The target was phosphinothricin N-acetyltransferase from Limosilactobacillus.

Target sequence: MTIKFELATNKDLPKIVEIYNEAIPTHQSTADLEPITIDDRIDWFNSFDDTHPIWLIKANDETVGWVALEQMYGRAAYQKSAEIAIYLSPNGQGKGIGPQAIQFLKDQAKELGLKAIAAYVLSQNLPSRKMFERSGFAEWGHLPKVCIFDDIERDIYIYGYHPND

Starting design, an 82-residue minibinder: KNQYELIDKAFEKHPEEMEEFSKDLDKHFDEKGKLPESEEEFEEYKEELKEKFRDKMIRLFELKTEEEFDLLAEFIVEIYEQ

The predicted pose of the binder on its target:
Amino acid sequence: MTIKFELATNKDLPKIVEIYNEAIPTHQSTADLEPITIDDRIDWFNSFDDTHPIWLIKANDETVGWVALEQMYGRAAYQKSAEIAIYLSPNGQGKGIGPQAIQFLKDQAKELGLKAIAAYVLSQNLPSRKMFERSGFAEWGHLPKVCIFDDIERDIYIYGYHPND
Amino acid sequence: KNQYELIDKAFEKHPEEMEEFSKDLDKHFDEKGKLPESEEEFEEYKEELKEKFRDKMIRLFELKTEEEFDLLAEFIVEIYEQ
Repeated sequence: MTIKFELATNKDLPKIVEIYNEAIPTHQSTADLEPITIDDRIDWFNSFDDTHPIWLIKANDETVGWVALEQMYGRAAYQKSAEIAIYLSPNGQGKGIGPQAIQFLKDQAKELGLKAIAAYVLSQNLPSRKMFERSGFAEWGHLPKVCIFDDIERDIYIYGYHPND
Repeated sequence: KNQYELIDKAFEKHPEEMEEFSKDLDKHFDEKGKLPESEEEFEEYKEELKEKFRDKMIRLFELKTEEEFDLLAEFIVEIYEQ
């Protein structure tokens, strides 16, 4: 299986939204509770640039996910930081693609001159928590009971990494 | 029932014990010192995990059958194999 990371273009937005919406009902990867539309994400997609890109994940030329270095909090002091997004379709999960995506983002963050990258992970998502912990990320924060899914309170763990340290 | 749902419910019902179990798993796999290199070695890692954590896993995840236990143990080894 050959994995490639390719910069996304506007024509890819429908697939990006489709993959994102597949994660919503799992209550594992996103805090959005309802499906989003392509129109909801046009401005979001157009906000990516040379310092904060978004890529497709291709497995044997099929799009199986996407990854991004998103602008963090939207304020100028964070311009050298990024929030990690990694989304895999169901057919891209359990195949070692997640760790490859993290390594790719670490390498890209270094090349792009970013000083900090961080991931926000729901407490019950044990696979993702272990993936970041085993990829050289440290726990930078723990936000207790900040998310609610069907009346169940969940924590957020913040995993951080400095590409040049 | 997929393994994500088992883990999710265990965190709902036993949040503090699941955090402790998560750390126990890290210690267990750190003591191994390497990843499994073959299907036979993977099976050995799975059986060692099951032996060490049988009672805790059955209780935390409300496992009903040996097959459920085996599949969950396999999933946990895969998490660390990455």

All structures and all effects on binding described here were computed rather than measured.

The first variant carried Y80Q, in helix 4 of the binder. The tyrosine had packed against the target's K130 and R134, with its backbone hydrogen-bonded to R134. This variant was expected to bind far less tightly than the starting design, and it was not carried forward. No reliable bound structure emerged. An aromatic ring offers a broad surface to long lysine and arginine side chains, which glutamine probably could not replace.

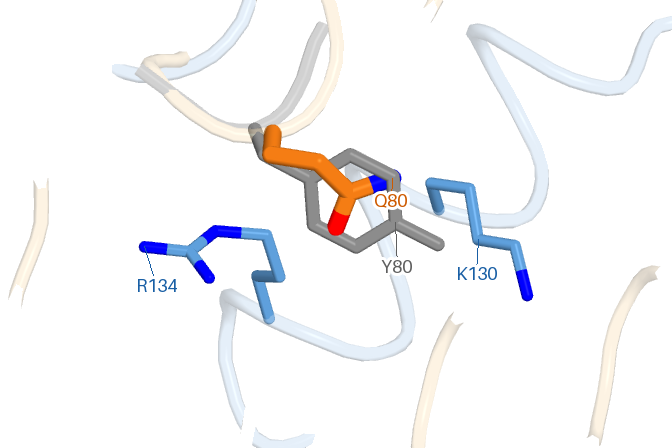
Y80Q beside the target's K130 and R134, with the old side chain in gray, the new one in orange and target residues in blue. These views use one predicted model apiece and draw its polar contacts as dashes; a bond that most other predictions lack is treated as absent in the text.

The next variant combined E12G in helix 1 with S22D in helix 2. E12 had rested on the target's I152, and S22 had hydrogen-bonded to its K130 through both backbone and side chain. According to the model, the pair likely diminished binding, and it was dropped. G12 only grazed I152 and R154. D22 packed on the target's L126 and formed salt bridges with R129 and K130, but lay near the like-charged E133. That repulsion may have contributed, although the two effects could not be separated.

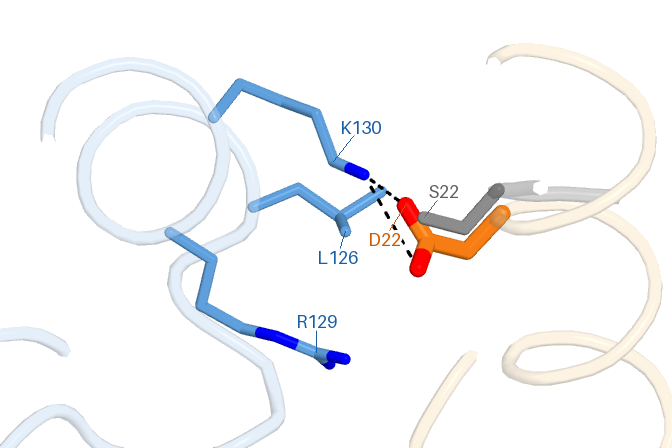
S22D with the target's L126, R129 and K130.

E19N altered a helix 2 glutamate that formed a salt bridge with the target's R129 and both packed on and hydrogen-bonded to its Y157. With E19N in place, predicted binding was much weaker than for the running best, still the starting design. The asparagine made only a hydrogen bond to R129. Being neutral and shorter, it apparently lacked both the charge to pair with the arginine and the reach to engage Y157.

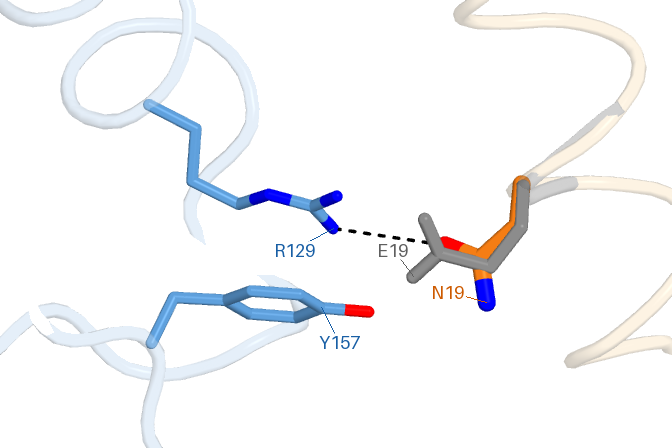
E19N with the target's R129 and Y157.

D8N replaced a helix 1 aspartate that had a hydrogen bond to the target's Q28 and a salt bridge with its R154. The mutation strengthened predicted binding, and the variant became the running best. N8 still bonded to Q28, met R154 through its own backbone and added a hydrogen bond to the backbone of the target's T26. Unlike a carboxylate, an amide can donate to a backbone carbonyl, which may have outweighed the lost salt bridge. Elsewhere, the binder's Y4 left P127 for T26 and Q93, and its I79 gained contact with L126.

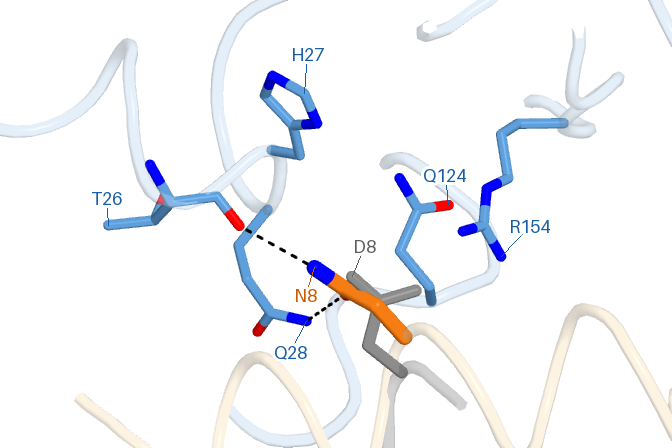
D8N among the target's T26, H27, Q28, Q124 and R154.

N8Q then lengthened the side chain at this position, where asparagine linked the target's T26, Q28 and R154. In the computed comparison, the running best held a large advantage and was retained. Q8 bonded to Q28 and packed on Q124 but lost the other two links, while the accompanying changes at the binder's Y4 and I79 were reversed. The extra methylene probably put the amide out of register with the T26 backbone.

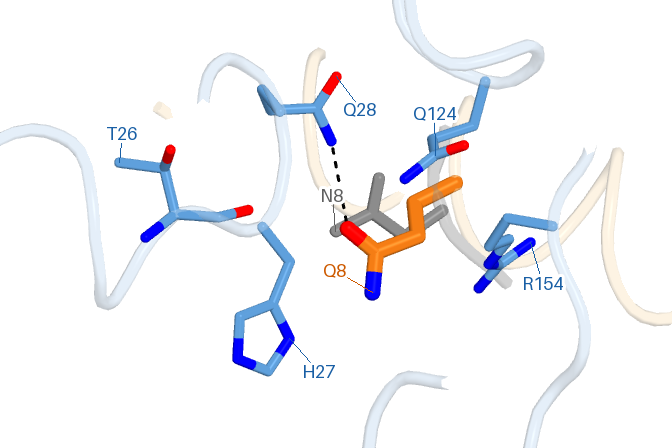
N8Q among the target's T26, H27, Q28, Q124 and R154.

S22Q changed only the serine that hydrogen-bonded to the target's K130. Carrying it, the design was predicted to be a far weaker binder than the running best. Glutamine still bonded to K130 and packed against it, but the backbone hydrogen bond disappeared. A longer side chain may have kept helix 2 from approaching as closely.

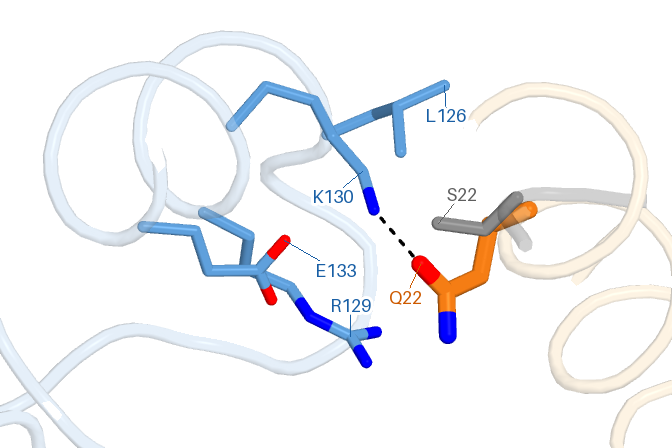
S22Q with the target's L126, R129, K130 and E133.

S22H put a ring in place of the same serine, again facing the target's K130. This variant was expected to bind much less tightly than the running best, and the model could not place it on the target with confidence. Aspartate, glutamine and histidine are all larger than serine, so limited room was a plausible common explanation. S22 was kept.

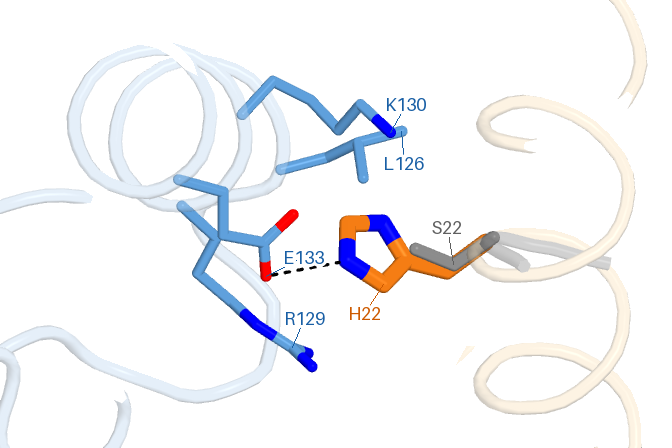
S22H with the target's L126, R129, K130 and E133.

F11Y added a hydroxyl to the helix 1 phenylalanine that packed on the target's Q124 and L126. The model suggested little or no effect on binding, and the running best stood. Y11 stayed against Q124 but no longer packed on L126. Retaining the ring seemed to be enough, with no evident benefit from the hydroxyl.

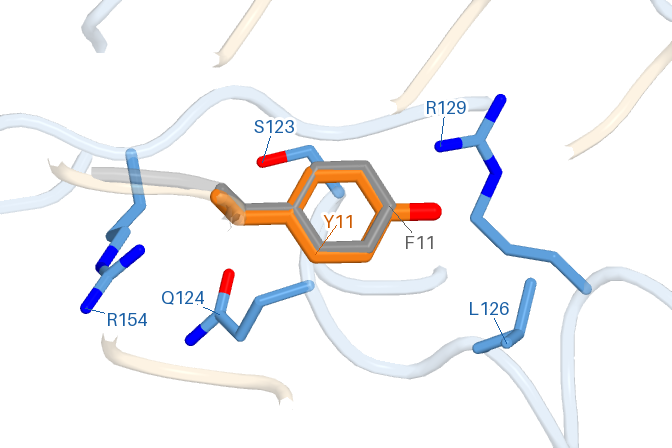
F11Y with the target's S123, Q124, L126, R129 and R154.

Y4L replaced a helix 1 tyrosine that lay against the target's T26 and Q28 and hydrogen-bonded to its Q93. With leucine there, modelled binding was weaker than for the running best, so the tyrosine stayed. L4 packed on the target's P127 instead, and the binder's N8 gained packing on Q28. These contacts apparently did not compensate for a ring and hydroxyl suited to a polar patch.

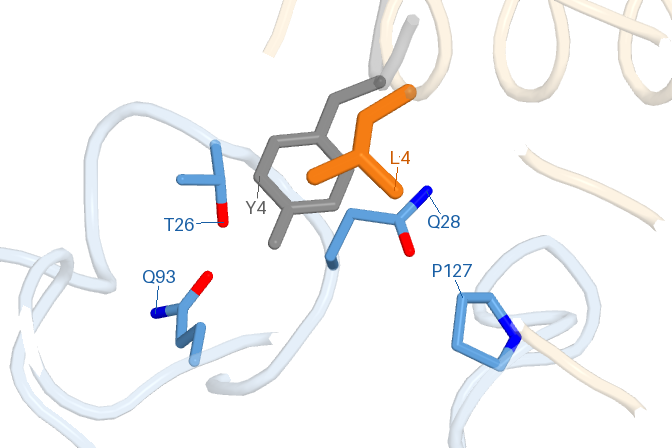
Y4L with the target's T26, Q28, Q93 and P127.

F11L exchanged the ring lying on the target's Q124 and L126 for a branched aliphatic group. The mutation greatly weakened predicted binding and was discarded. No dependable binding arrangement was found. Since tyrosine had been tolerated, the position probably needed the size or flat face of an aromatic ring, beyond hydrophobicity alone.

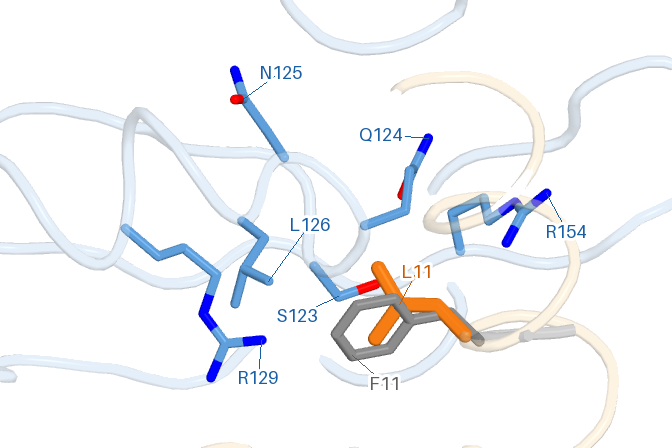
F11L, with the variant laid onto the earlier design's pose, beside the target's S123, Q124, N125, L126, R129 and R154.

Q82K changed the binder's C-terminal residue, which packed on the target's P99. The computed comparison strongly favored the running best, which was retained. The lysine made no lasting contact with the target. A positive charge may have been unwelcome near the target's basic residues, but the contacts alone did not explain so large an effect.

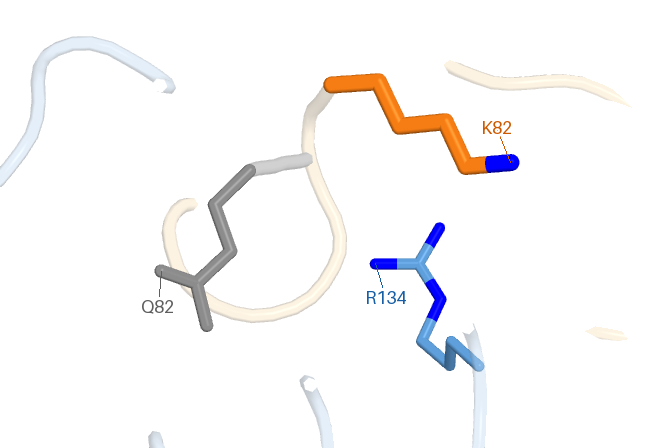
Q82K, with the old binder laid onto the new pose, shown with the target's R134.

N2T in helix 1 and R59Y in helix 3 were introduced together, at positions with no steady hold on the target. Carrying both, the binder was predicted to be about as strong as the running best, and neither was adopted. The new residues also stayed clear of the target, which probably explained the similar result.

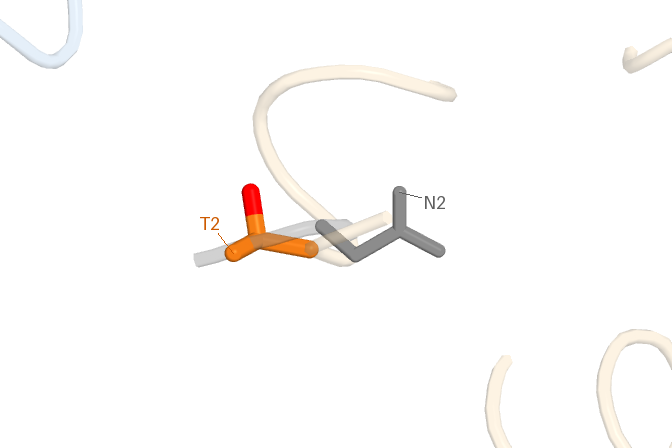
N2T, with no target residue close enough to be drawn.

Y80R returned to the tyrosine packed on the target's K130 and R134. The variant was expected to bind far less tightly than the running best and was rejected. As with glutamine, no trustworthy complex was obtained. Loss of the aromatic ring was the likely shared cause, and arginine may have added repulsion from the two positive side chains.

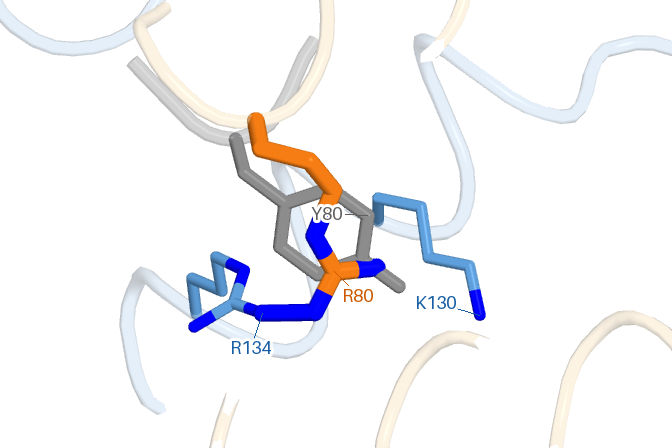
Y80R beside the target's K130 and R134.

I7L altered a helix 1 isoleucine that only brushed the target's Q28, Q124 and L126. By the model's account, it likely enhanced binding, and it joined D8N in the running best. L7 packed on the target's L126 and P127. Leucine branches one carbon farther from the backbone than isoleucine, which probably let it fit this hydrophobic patch more closely.

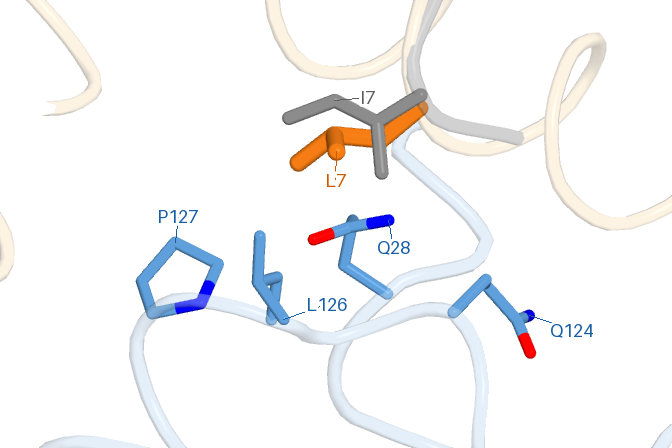
I7L with the target's Q28, Q124, L126 and P127.

L71M changed a helix 4 leucine that had no persistent contact with the target. With methionine in place, computed binding was about the same as for the running best, and the leucine was kept. M71 made no such contact either, so this conservative exchange presumably left the interface undisturbed.

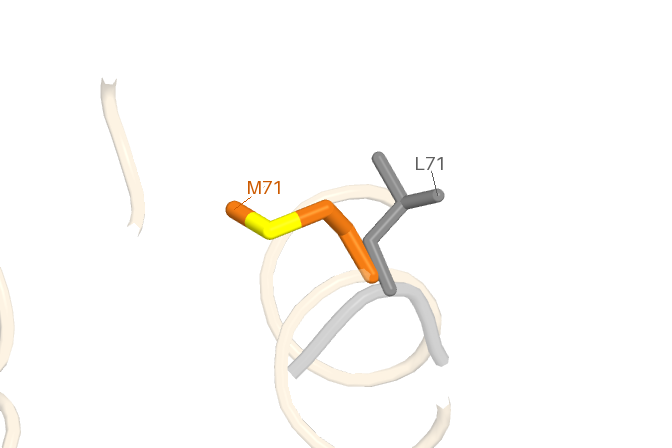
L71M, with no target residue near enough to be drawn.

E48L replaced a helix 3 glutamate that did not steadily touch the target. It left predicted binding essentially unchanged and was not carried forward. L48 likewise stayed off the interface, where its hydrophobic surface presumably had nothing on the target to cover.

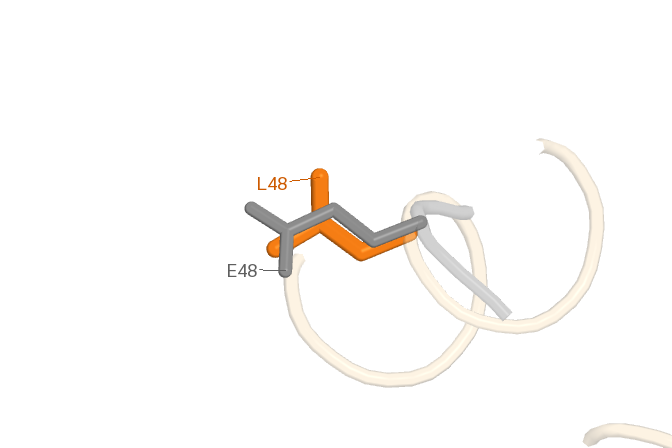
E48L, with no target residue in drawing range.

Q3E was combined with E12G, both in helix 1. Q3 had no regular contact with the target, while E12 rested on its I152. The computed comparison favored the variant, which became the running best. E3 remained out of contact and G12 only skimmed I152 and R154, so the contacts did not explain the gain, and neither mutation could be credited alone. The result did suggest that S22D had been the liability in the earlier pairing with E12G, although the background had since changed.

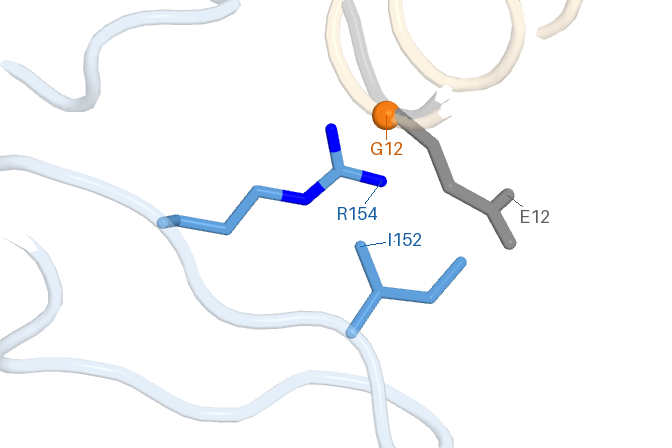
E12G with the target's I152 and R154.

The best design overall carried Q3E, I7L, D8N and E12G. It had a confidently modelled interface and was predicted to bind far better than the starting design.

Final sequence: KNEYELLNKAFGKHPEEMEEFSKDLDKHFDEKGKLPESEEEFEEYKEELKEKFRDKMIRLFELKTEEEFDLLAEFIVEIYEQ

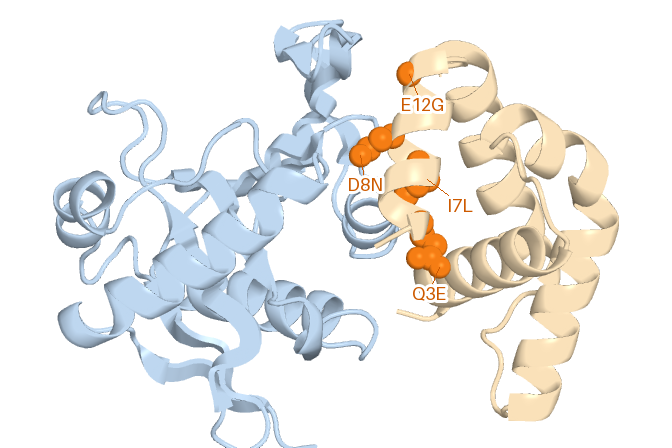
The final complex, with the target in pale blue, the binder in pale orange and the side chains that differ from the start as orange spheres.

Taken together, the predictions favored a binder that covered the target's L126 and P127 with hydrophobic side chains and made well-placed polar contacts around them. On binder helix 1, this meant leucine at position 7, an aromatic ring at 11, tyrosine at 4 to reach the target's Q93, and asparagine at 8 to bond to the backbone of its T26. On helix 2, the predictions favored glutamate at 19 for the target's R129 and Y157, and a small serine at 22 for its K130. At the C-terminal end, they favored tyrosine at 80 against the target's K130 and R134, and glutamine at 82 against its P99. The binder's F75 and I79 also packed on the hydrophobic patch, and its D26 and D30 paired with K130 and R134 respectively, but these four were never varied.

The changes to avoid, on the same predictions, were removing the ring at binder positions 4, 11 or 80, lengthening residue 8, shortening and neutralizing 19, enlarging 22, and placing lysine at 82. An additional salt bridge did not guarantee better predicted binding, and a close fit of length and shape appeared to matter at least as much as charge.